Target, the REDY-like protein HapK from Burkholderiales: MKKYLTIAMTNAAEGREADYNDWYENQHVFDVLAIPGVKSAQRFRMSDQSRQQLGYRYMALYEIETADITDIHKAIAQRAGTAAMPRSDAVGTDRMFLDYEVISPRITAEEAEAKRPKS

Starting binder, a 120-residue nanobody: DVQLVESGGGLVQAGGSLGLSCAASGTTNFYVIMGWYRQAPGKQREMVATSYSKDHIEYADSAKGRFTISRDNAKNTVYLQMNSLKPEDTAVYYCNYVPLDWFDPPEDYWGQGTQVTVSS

Computed backbone of the complex, before any changes:
């Protein structure tokens, strides 16, 4: 099994942010979580304090455990726009999907303090 | 829109080899499933090889051990190397691109087809 962080970068369709966020939070996130191998989901909005802009106001992060990430891609392709994963017309047309493979353990601030070199 | 340009078809003698390629224009930010299908006269179109990634490939039983699919993601190009060709491999070969979207059902894109004829 390999671990991934999958990133979906999105925008709402113009004038549809409330509908977009409602659909994403109350429907889409749970439909993605129903796919075997998807372990968690969290949504983000670009902070107004960000100095760089990527053209995507929203991001969803998914923690994934799978032998092959393409099994997740296939599962989404089979479900998208069906009753298992209904679409919304509030989603903007510009979208980006990225997979990052985990290369280190997750380290908490508490763990990091225990490991800090003493000055 | 994605547009697909196929090349490499032709006439070849049984036991010979032929390489097909298909280049996609219209870059997308989606993951893309790439594949080759074929259709012989009077038959339904059938899968020959599908590349879900560089490392996740499926072949039809008729192609295993003789055909090799490969892809160059930077060039949006899929290849099919066909070795040990048989007369029954005679068909029109189509490339297939399936961009994956998390929100909309995927749409298939197909090439125009290239004729492969294997003479006995």
């Amino acid at each position: 099994m390999k671990k991934y962080l999958t990133i979906a970068m999105t925008n709402a369709a113009e004038g549809r942010e409330a509908d977009y966020n409602d659909w994403y939070e109350n429907q889409h996130v749970f439909d993605v979580l129903a796919i075997p191998g998807v372990k968690s989901a969290q949504r983000f909005r670009m902070s107004d304090q960000s100095r760089q802009q990527l053209g995507y106001r929203y991001m969803a992060l998914y923690e994934i455990e799978t032998a092959d990430i393409t099994d997740i891609h296939k599962a989404i392709a089979q479900r998208a726009g069906t009753a298992a994963m209904p679409r919304s017309d509030a989603v903007g047309t510009d979208r980006m999907f990225l997979d990052y493979e985990v290369i280190s353990p997750r380290i908490t601030a508490e763990e990091a303090e225990a490991k800090r070199p003493k000055s | 829109d994605v547009q697909l340009v196929e090349s490499g078809g032709g006439l070849v003698q049984a036991g010979g080899s032929l390489g097909l390629s298909c280049a996609a224009s219209g870059t997308t930010n989606f993951y893309v499933i790439m594949g080759w299908y074929r259709q012989a006269p009077g038959k339904q179109r059938e899968m020959v090889a599908t590349s879900y990634s560089k490392d996740h490939i499926e072949y039809a039983d008729s192609a295993k051990g003789r055909f090799t699919i490969s892809r160059d993601n930077a060039k949006n190009t899929v290849y099919l190397q066909m070795n040990s060709l048989k007369p029954e491999d005679t068909a029109v070969y189509y490339c297939n691109y399936v961009p994956l979207d998390w929100f909309d059902p995927p749409e298939d894109y197909w090439g125009q087809g290239t004729q492969v004829t294997v003479s006995s």

The site on HapK combined strand residues such as Thr6 and Phe97, helical residues such as His28 and His73, and loop residues such as Asp68 and Arg87. Numbering runs sequentially along each chain, rather than following an antibody scheme. All structures and binding effects were computed, not measured. Each round edited the parent sequence, the best design up to that point.

## Round 1

Relative to the parent sequence, here the starting nanobody, Phe30His + Tyr31Arg was predicted to bind worse. Both edits made aromatic CDR1 positions more polar. Neither sequence could be placed reliably on HapK, so no contacts explained the difference.

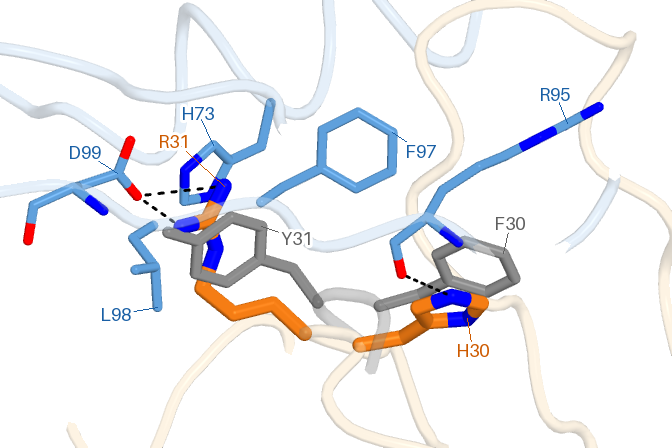
Phe30His + Tyr31Arg near target His73, Phe97 and Asp99, with old side chains gray, new ones orange and target residues blue. Throughout, dashed lines are the polar contacts of just the one model drawn; the text follows the consensus of the predictions, so the two can differ.

## Round 2

Tyr31Trp + Tyr52Glu + His56Arg produced tighter predicted binding and became the parent sequence. A well-defined complex emerged. Trp31 lay against target Thr6, His73, Phe97 and Asp99, hydrogen-bonding to His73 and Asp99.

In CDR2, Glu52 formed a salt bridge with target Lys74. Arg56 bridged to target Asp68 and Asp71 and hydrogen-bonded to Thr70, despite the like charge of Lys74 nearby. Both the large ring and the complementary charges plausibly helped, but their shares could not be separated.

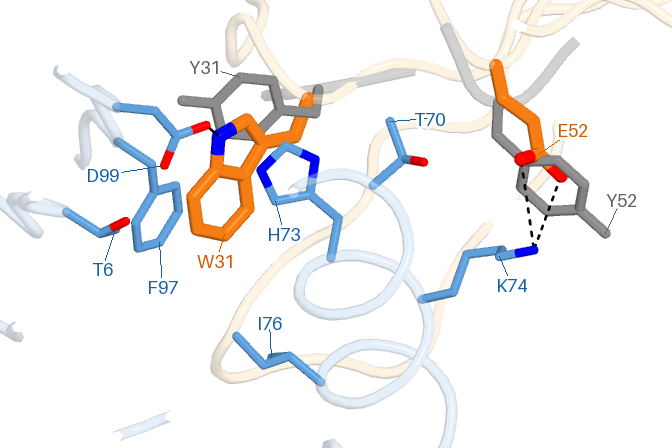
Tyr31Trp + Tyr52Glu with target His73, Lys74, Phe97 and Asp99.

## Round 3

The Leu100Arg + Asp104Ser variant was predicted to bind far less strongly than the parent sequence. In CDR3, Leu100 had rested on target His73 and Ala77, while Asp104 had formed salt bridges with target Arg87 and Arg95. The variant had no dependable placement. Putting charge into a packing position, removing it beside the arginines, or both could have been responsible.

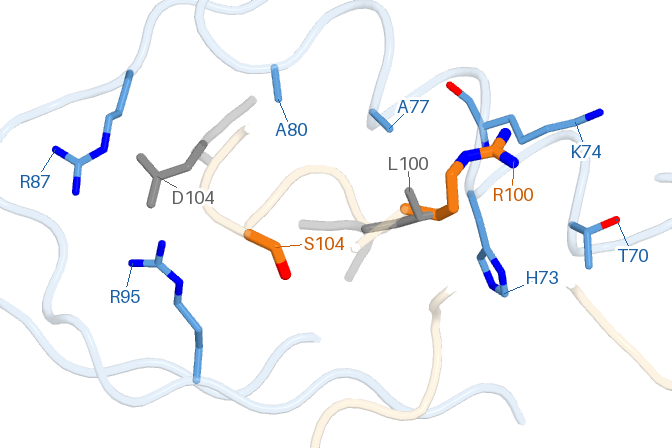
Leu100Arg + Asp104Ser laid onto the earlier design's pose, with target His73, Ala77, Arg87 and Arg95.

## Round 4

Ser53Pro led to a large loss of predicted affinity. Ser53 had only grazed target Thr70, yet the variant's position on HapK became uncertain. Proline restricts the backbone and may have distorted CDR2 next to Glu52.

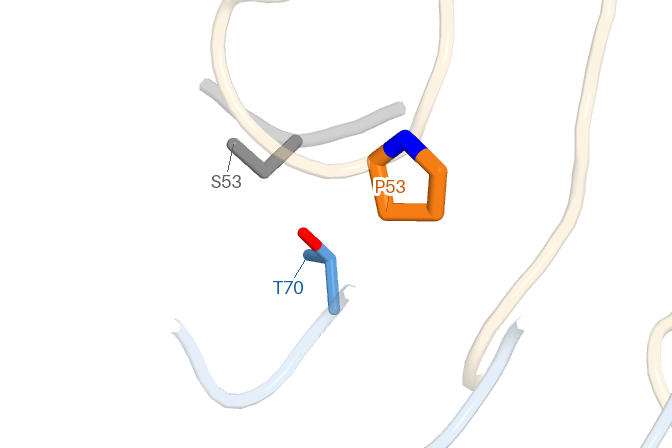
Ser53Pro beside target Thr70.

## Round 5

Compared with the parent sequence, Phe30Ser + Trp31Tyr was expected to bind much worse. No reliable complex remained. Phe30 had merely brushed target Phe97, whereas Trp31 had supplied packing and hydrogen bonds. This made the loss of tryptophan the likelier cause, though it was not tested alone.

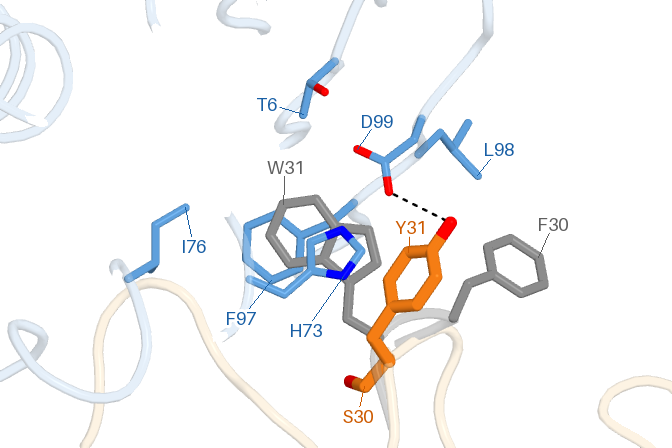
Phe30Ser + Trp31Tyr with target Thr6, His73, Phe97 and Asp99.

## Round 6

Leu100Thr + Phe103Trp produced far looser predicted binding. Phe103 had nestled among target Thr10, Trp23, Tyr24, His28, Val91, Arg95 and Phe97, but the variant could not be positioned with confidence. Tryptophan may have overfilled this pocket, while threonine offered less nonpolar surface to the helix bearing target His73.

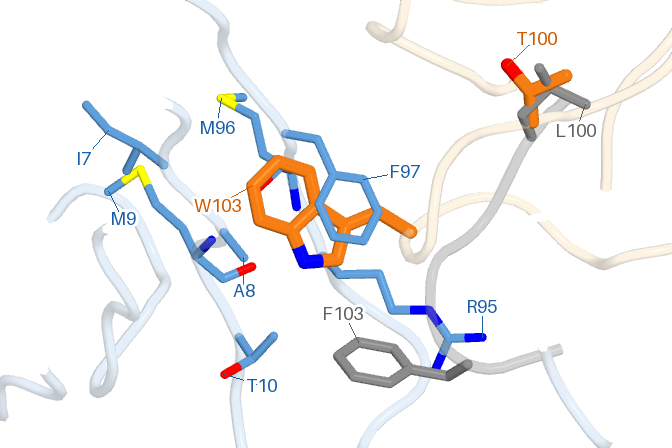
Leu100Thr + Phe103Trp laid onto the earlier design's pose, with target Ala8, Thr10, Arg95 and Phe97.

## Round 7

The Asp104Pro variant was computed to bind HapK much less strongly, and its placement was unresolved. Proline could not reproduce the salt bridges to target Arg87 and Arg95. It also constrained the backbone directly after Phe103, so the loss could not be assigned to charge alone.

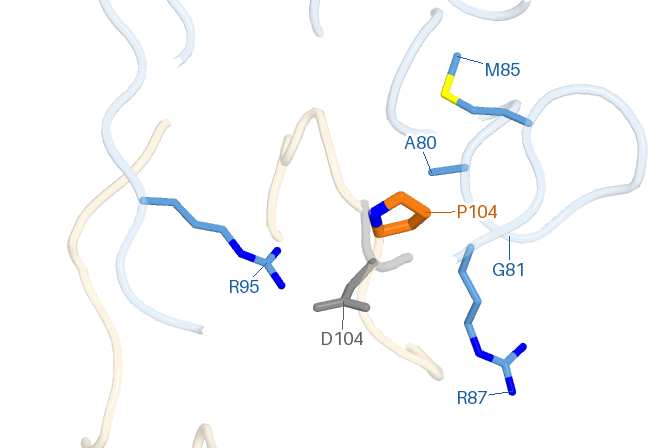
Asp104Pro with target Met85, Arg87 and Arg95.

## Round 8

Ser53Leu brought a predicted affinity loss. As with proline, a slight touch on target Thr70 gave way to an ill-defined complex. The position seemed to prefer a small, unconstrained residue, although its contacts alone did not show why.

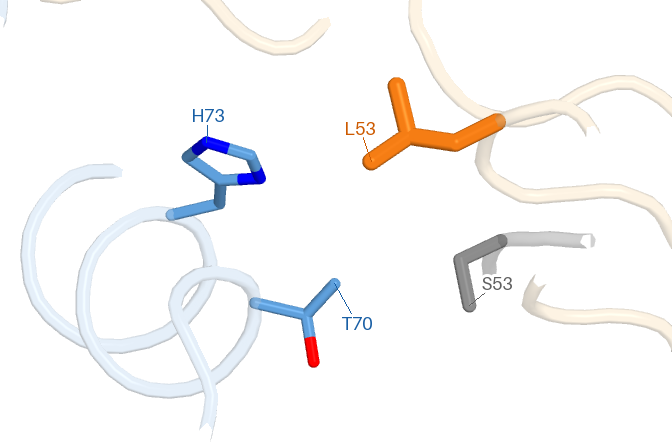
Ser53Leu beside target Thr70 and His73.

## Round 9

Ser53Asp + Phe103Leu was expected to bind worse than the parent sequence. The model again found no trustworthy arrangement. Leucine lacked the flat ring that had met target Trp23, Tyr24 and Phe97, but position 53 had already proved sensitive, so either edit could have contributed.

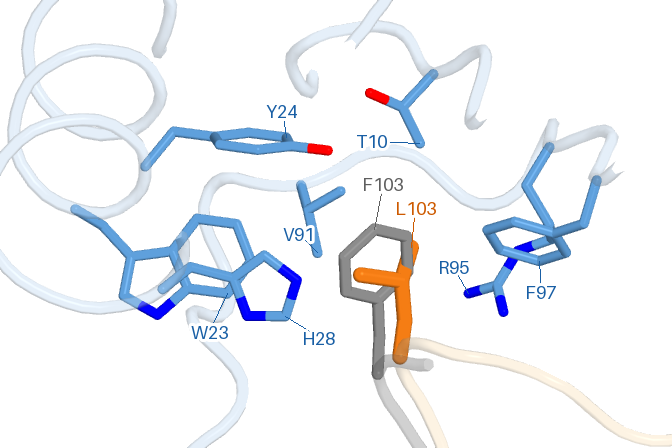
Phe103Leu among target Trp23, Tyr24, His28 and Phe97.

## Round 10

Trp102Leu produced tighter predicted binding and was carried forward. Trp102 had contacted target Thr6, Val32, Tyr62, Ile76 and Phe97. Leu102 kept Val32, Ile76 and Phe97 and added a backbone hydrogen bond to target His28. The smaller side chain perhaps let CDR3 settle more comfortably into this hydrophobic patch, showing that a wider reach need not mean a better fit.

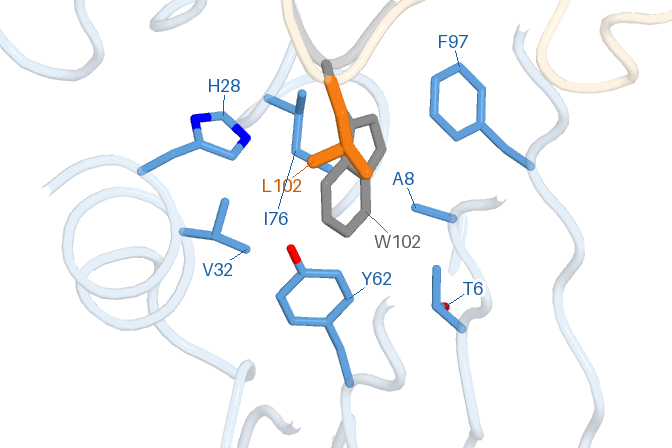
Trp102Leu with target His28, Val32, Tyr62, Ile76 and Phe97.

## Round 11

The Phe30Leu + Leu100Ile variant was computed to bind more strongly, and it replaced the parent sequence. Ile100 retained target His73 and Ala77 and also reached Ile76. Leu30 lightly touched target Leu98 as well as Phe97. Improved nonpolar packing may have outweighed the disappearance of the backbone hydrogen bond between binder Leu102 and target His28.

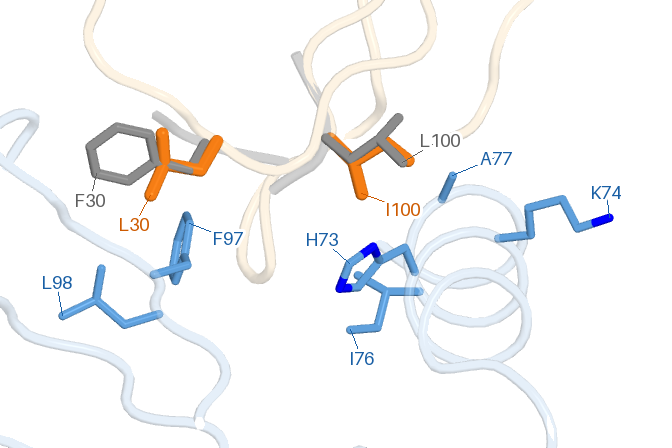
Phe30Leu + Leu100Ile with target His73, Ile76, Ala77, Phe97 and Leu98.

## Round 12

Phe103Ile + Asp104Leu caused a steep fall in predicted affinity. The edits removed both the ring in the aromatic pocket and the acid facing target Arg87 and Arg95, and the complex was no longer well determined. Aliphatic side chains apparently could not take over both roles.

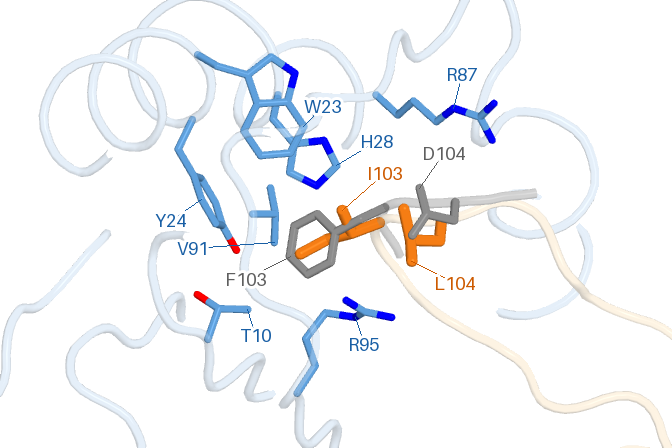
Phe103Ile + Asp104Leu with target Trp23, Tyr24, Arg87 and Arg95.

## Round 13

Relative to the parent sequence, Pro99Leu was predicted to bind better, and it was kept. Neither residue made persistent contact with HapK, leaving the gain unexplained at the interface. Freeing the backbone just before Ile100 was one possibility.

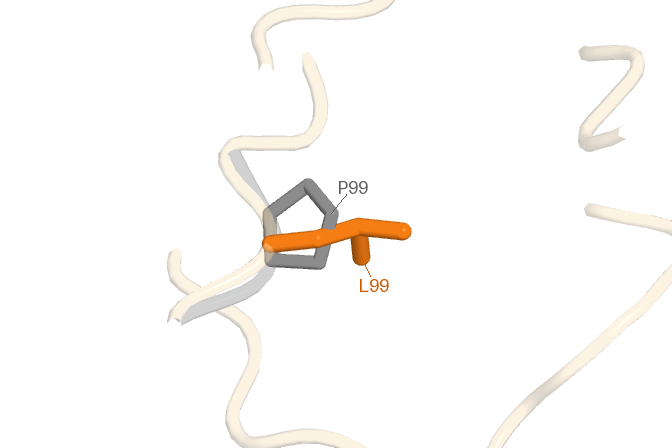
Pro99Leu, with no target residue close enough to be drawn.

## Round 14

Asp104Asn + Pro106Ile produced roughly equivalent predicted binding, and the parent sequence was retained. Asn104 exchanged the salt bridges to target Arg87 and Arg95 for a hydrogen bond to Arg87. Ile106 rested on target Ala77, as proline had. A neutral polar group of aspartate's size thus seemed tolerable at 104, unless isoleucine had masked a cost.

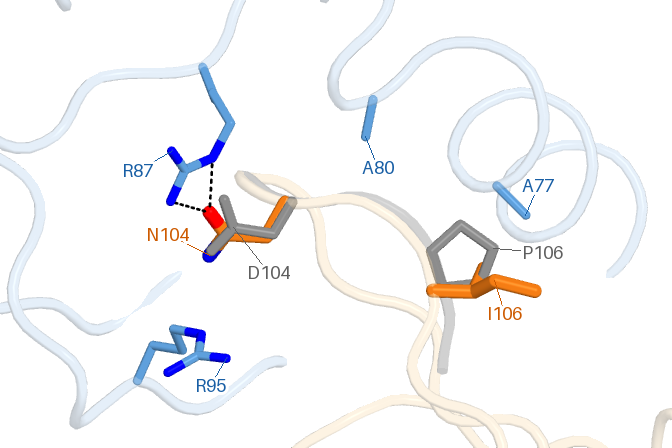
Asp104Asn + Pro106Ile with target Ala77, Ala80, Arg87 and Arg95.

## Round 15

The Trp31Tyr + Leu102Trp variant was predicted to bind far less strongly. Tyr31 kept the hydrogen bond to target Asp99 but lost the one to His73, along with contact with Thr6 and Ile76. Trp102 added target Thr6 and Val32 to the Tyr62, Ile76 and Phe97 that Leu102 had been touching, while binder Asp101 lost its packing against target Phe97. Together with rounds 5 and 10, this suggested that the larger ring belonged at 31 and the smaller side chain at 102.

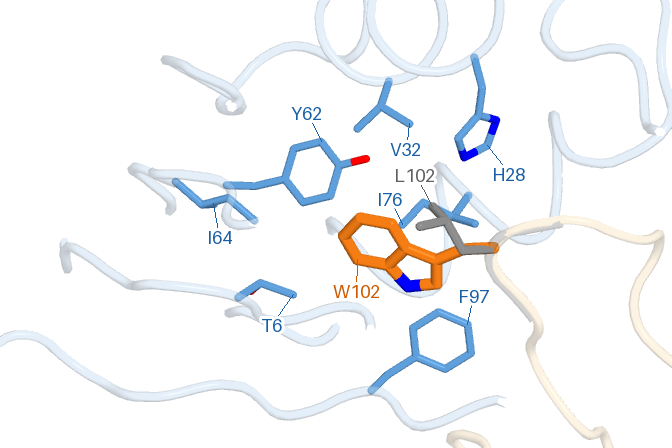
Leu102Trp with target Thr6, Val32, Tyr62, Ile76 and Phe97.

## Round 16

Thr28Ile + Glu107Lys gave a predicted affinity gain and was adopted. Neither position held a lasting contact with HapK before or after, so direct interactions did not account for the result.

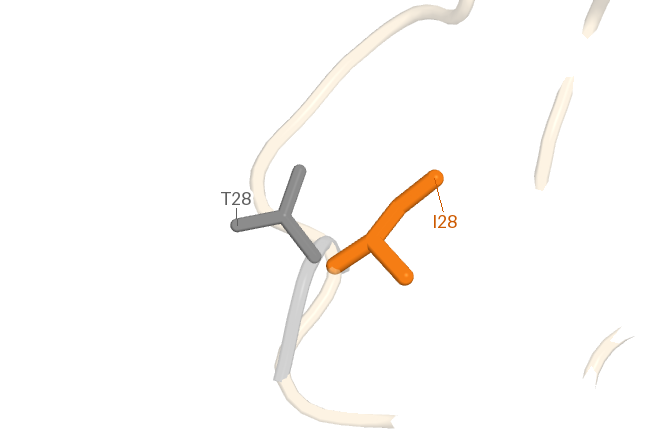
Thr28Ile, with no target residue near enough to be drawn.

## The final design

The round 16 variant was the best overall, with a confidently modelled interface and far better predicted binding than the start. It carried Thr28Ile + Phe30Leu + Tyr31Trp + Tyr52Glu + His56Arg + Pro99Leu + Leu100Ile + Trp102Leu + Glu107Lys.

Final sequence: DVQLVESGGGLVQAGGSLGLSCAASGTINLWVIMGWYRQAPGKQREMVATSESKDRIEYADSAKGRFTISRDNAKNTVYLQMNSLKPEDTAVYYCNYVLIDLFDPPKDYWGQGTQVTVSS

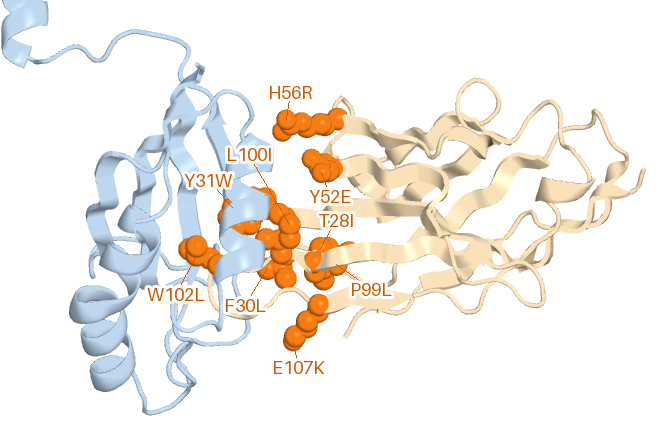
The whole final complex, with the target pale blue, the binder pale orange and side chains that differ from the start as orange spheres.

## What HapK asked of a binder

The predictions favored a hydrophobic core around target Phe97 and Ile76. The binder supplied tryptophan at 31 for packing and hydrogen bonds to target His73 and Asp99, aliphatic residues at 100 and 102, and phenylalanine at 103 for the pocket lined by target Trp23 and Tyr24. Alongside, binder Leu30 lay against target Arg95 and Phe97, and binder Asn29 paired backbone to backbone with target Phe97.

Around this core, the favored designs matched charges: binder Glu52 with target Lys74, binder Arg56 with target Asp68 and Asp71, binder Asp101 with target Arg95, and binder Asp104 with target Arg87 and Arg95. Asparagine appeared to be a workable alternative at 104.

On the binder, the clearest choices to avoid were proline or leucine at 53, proline at 104 and tryptophan at 102. The predictions also disfavored tyrosine at 31, polar residues at 100, replacements for Phe103, and serine or leucine at 104, although those changes were only assessed alongside other edits.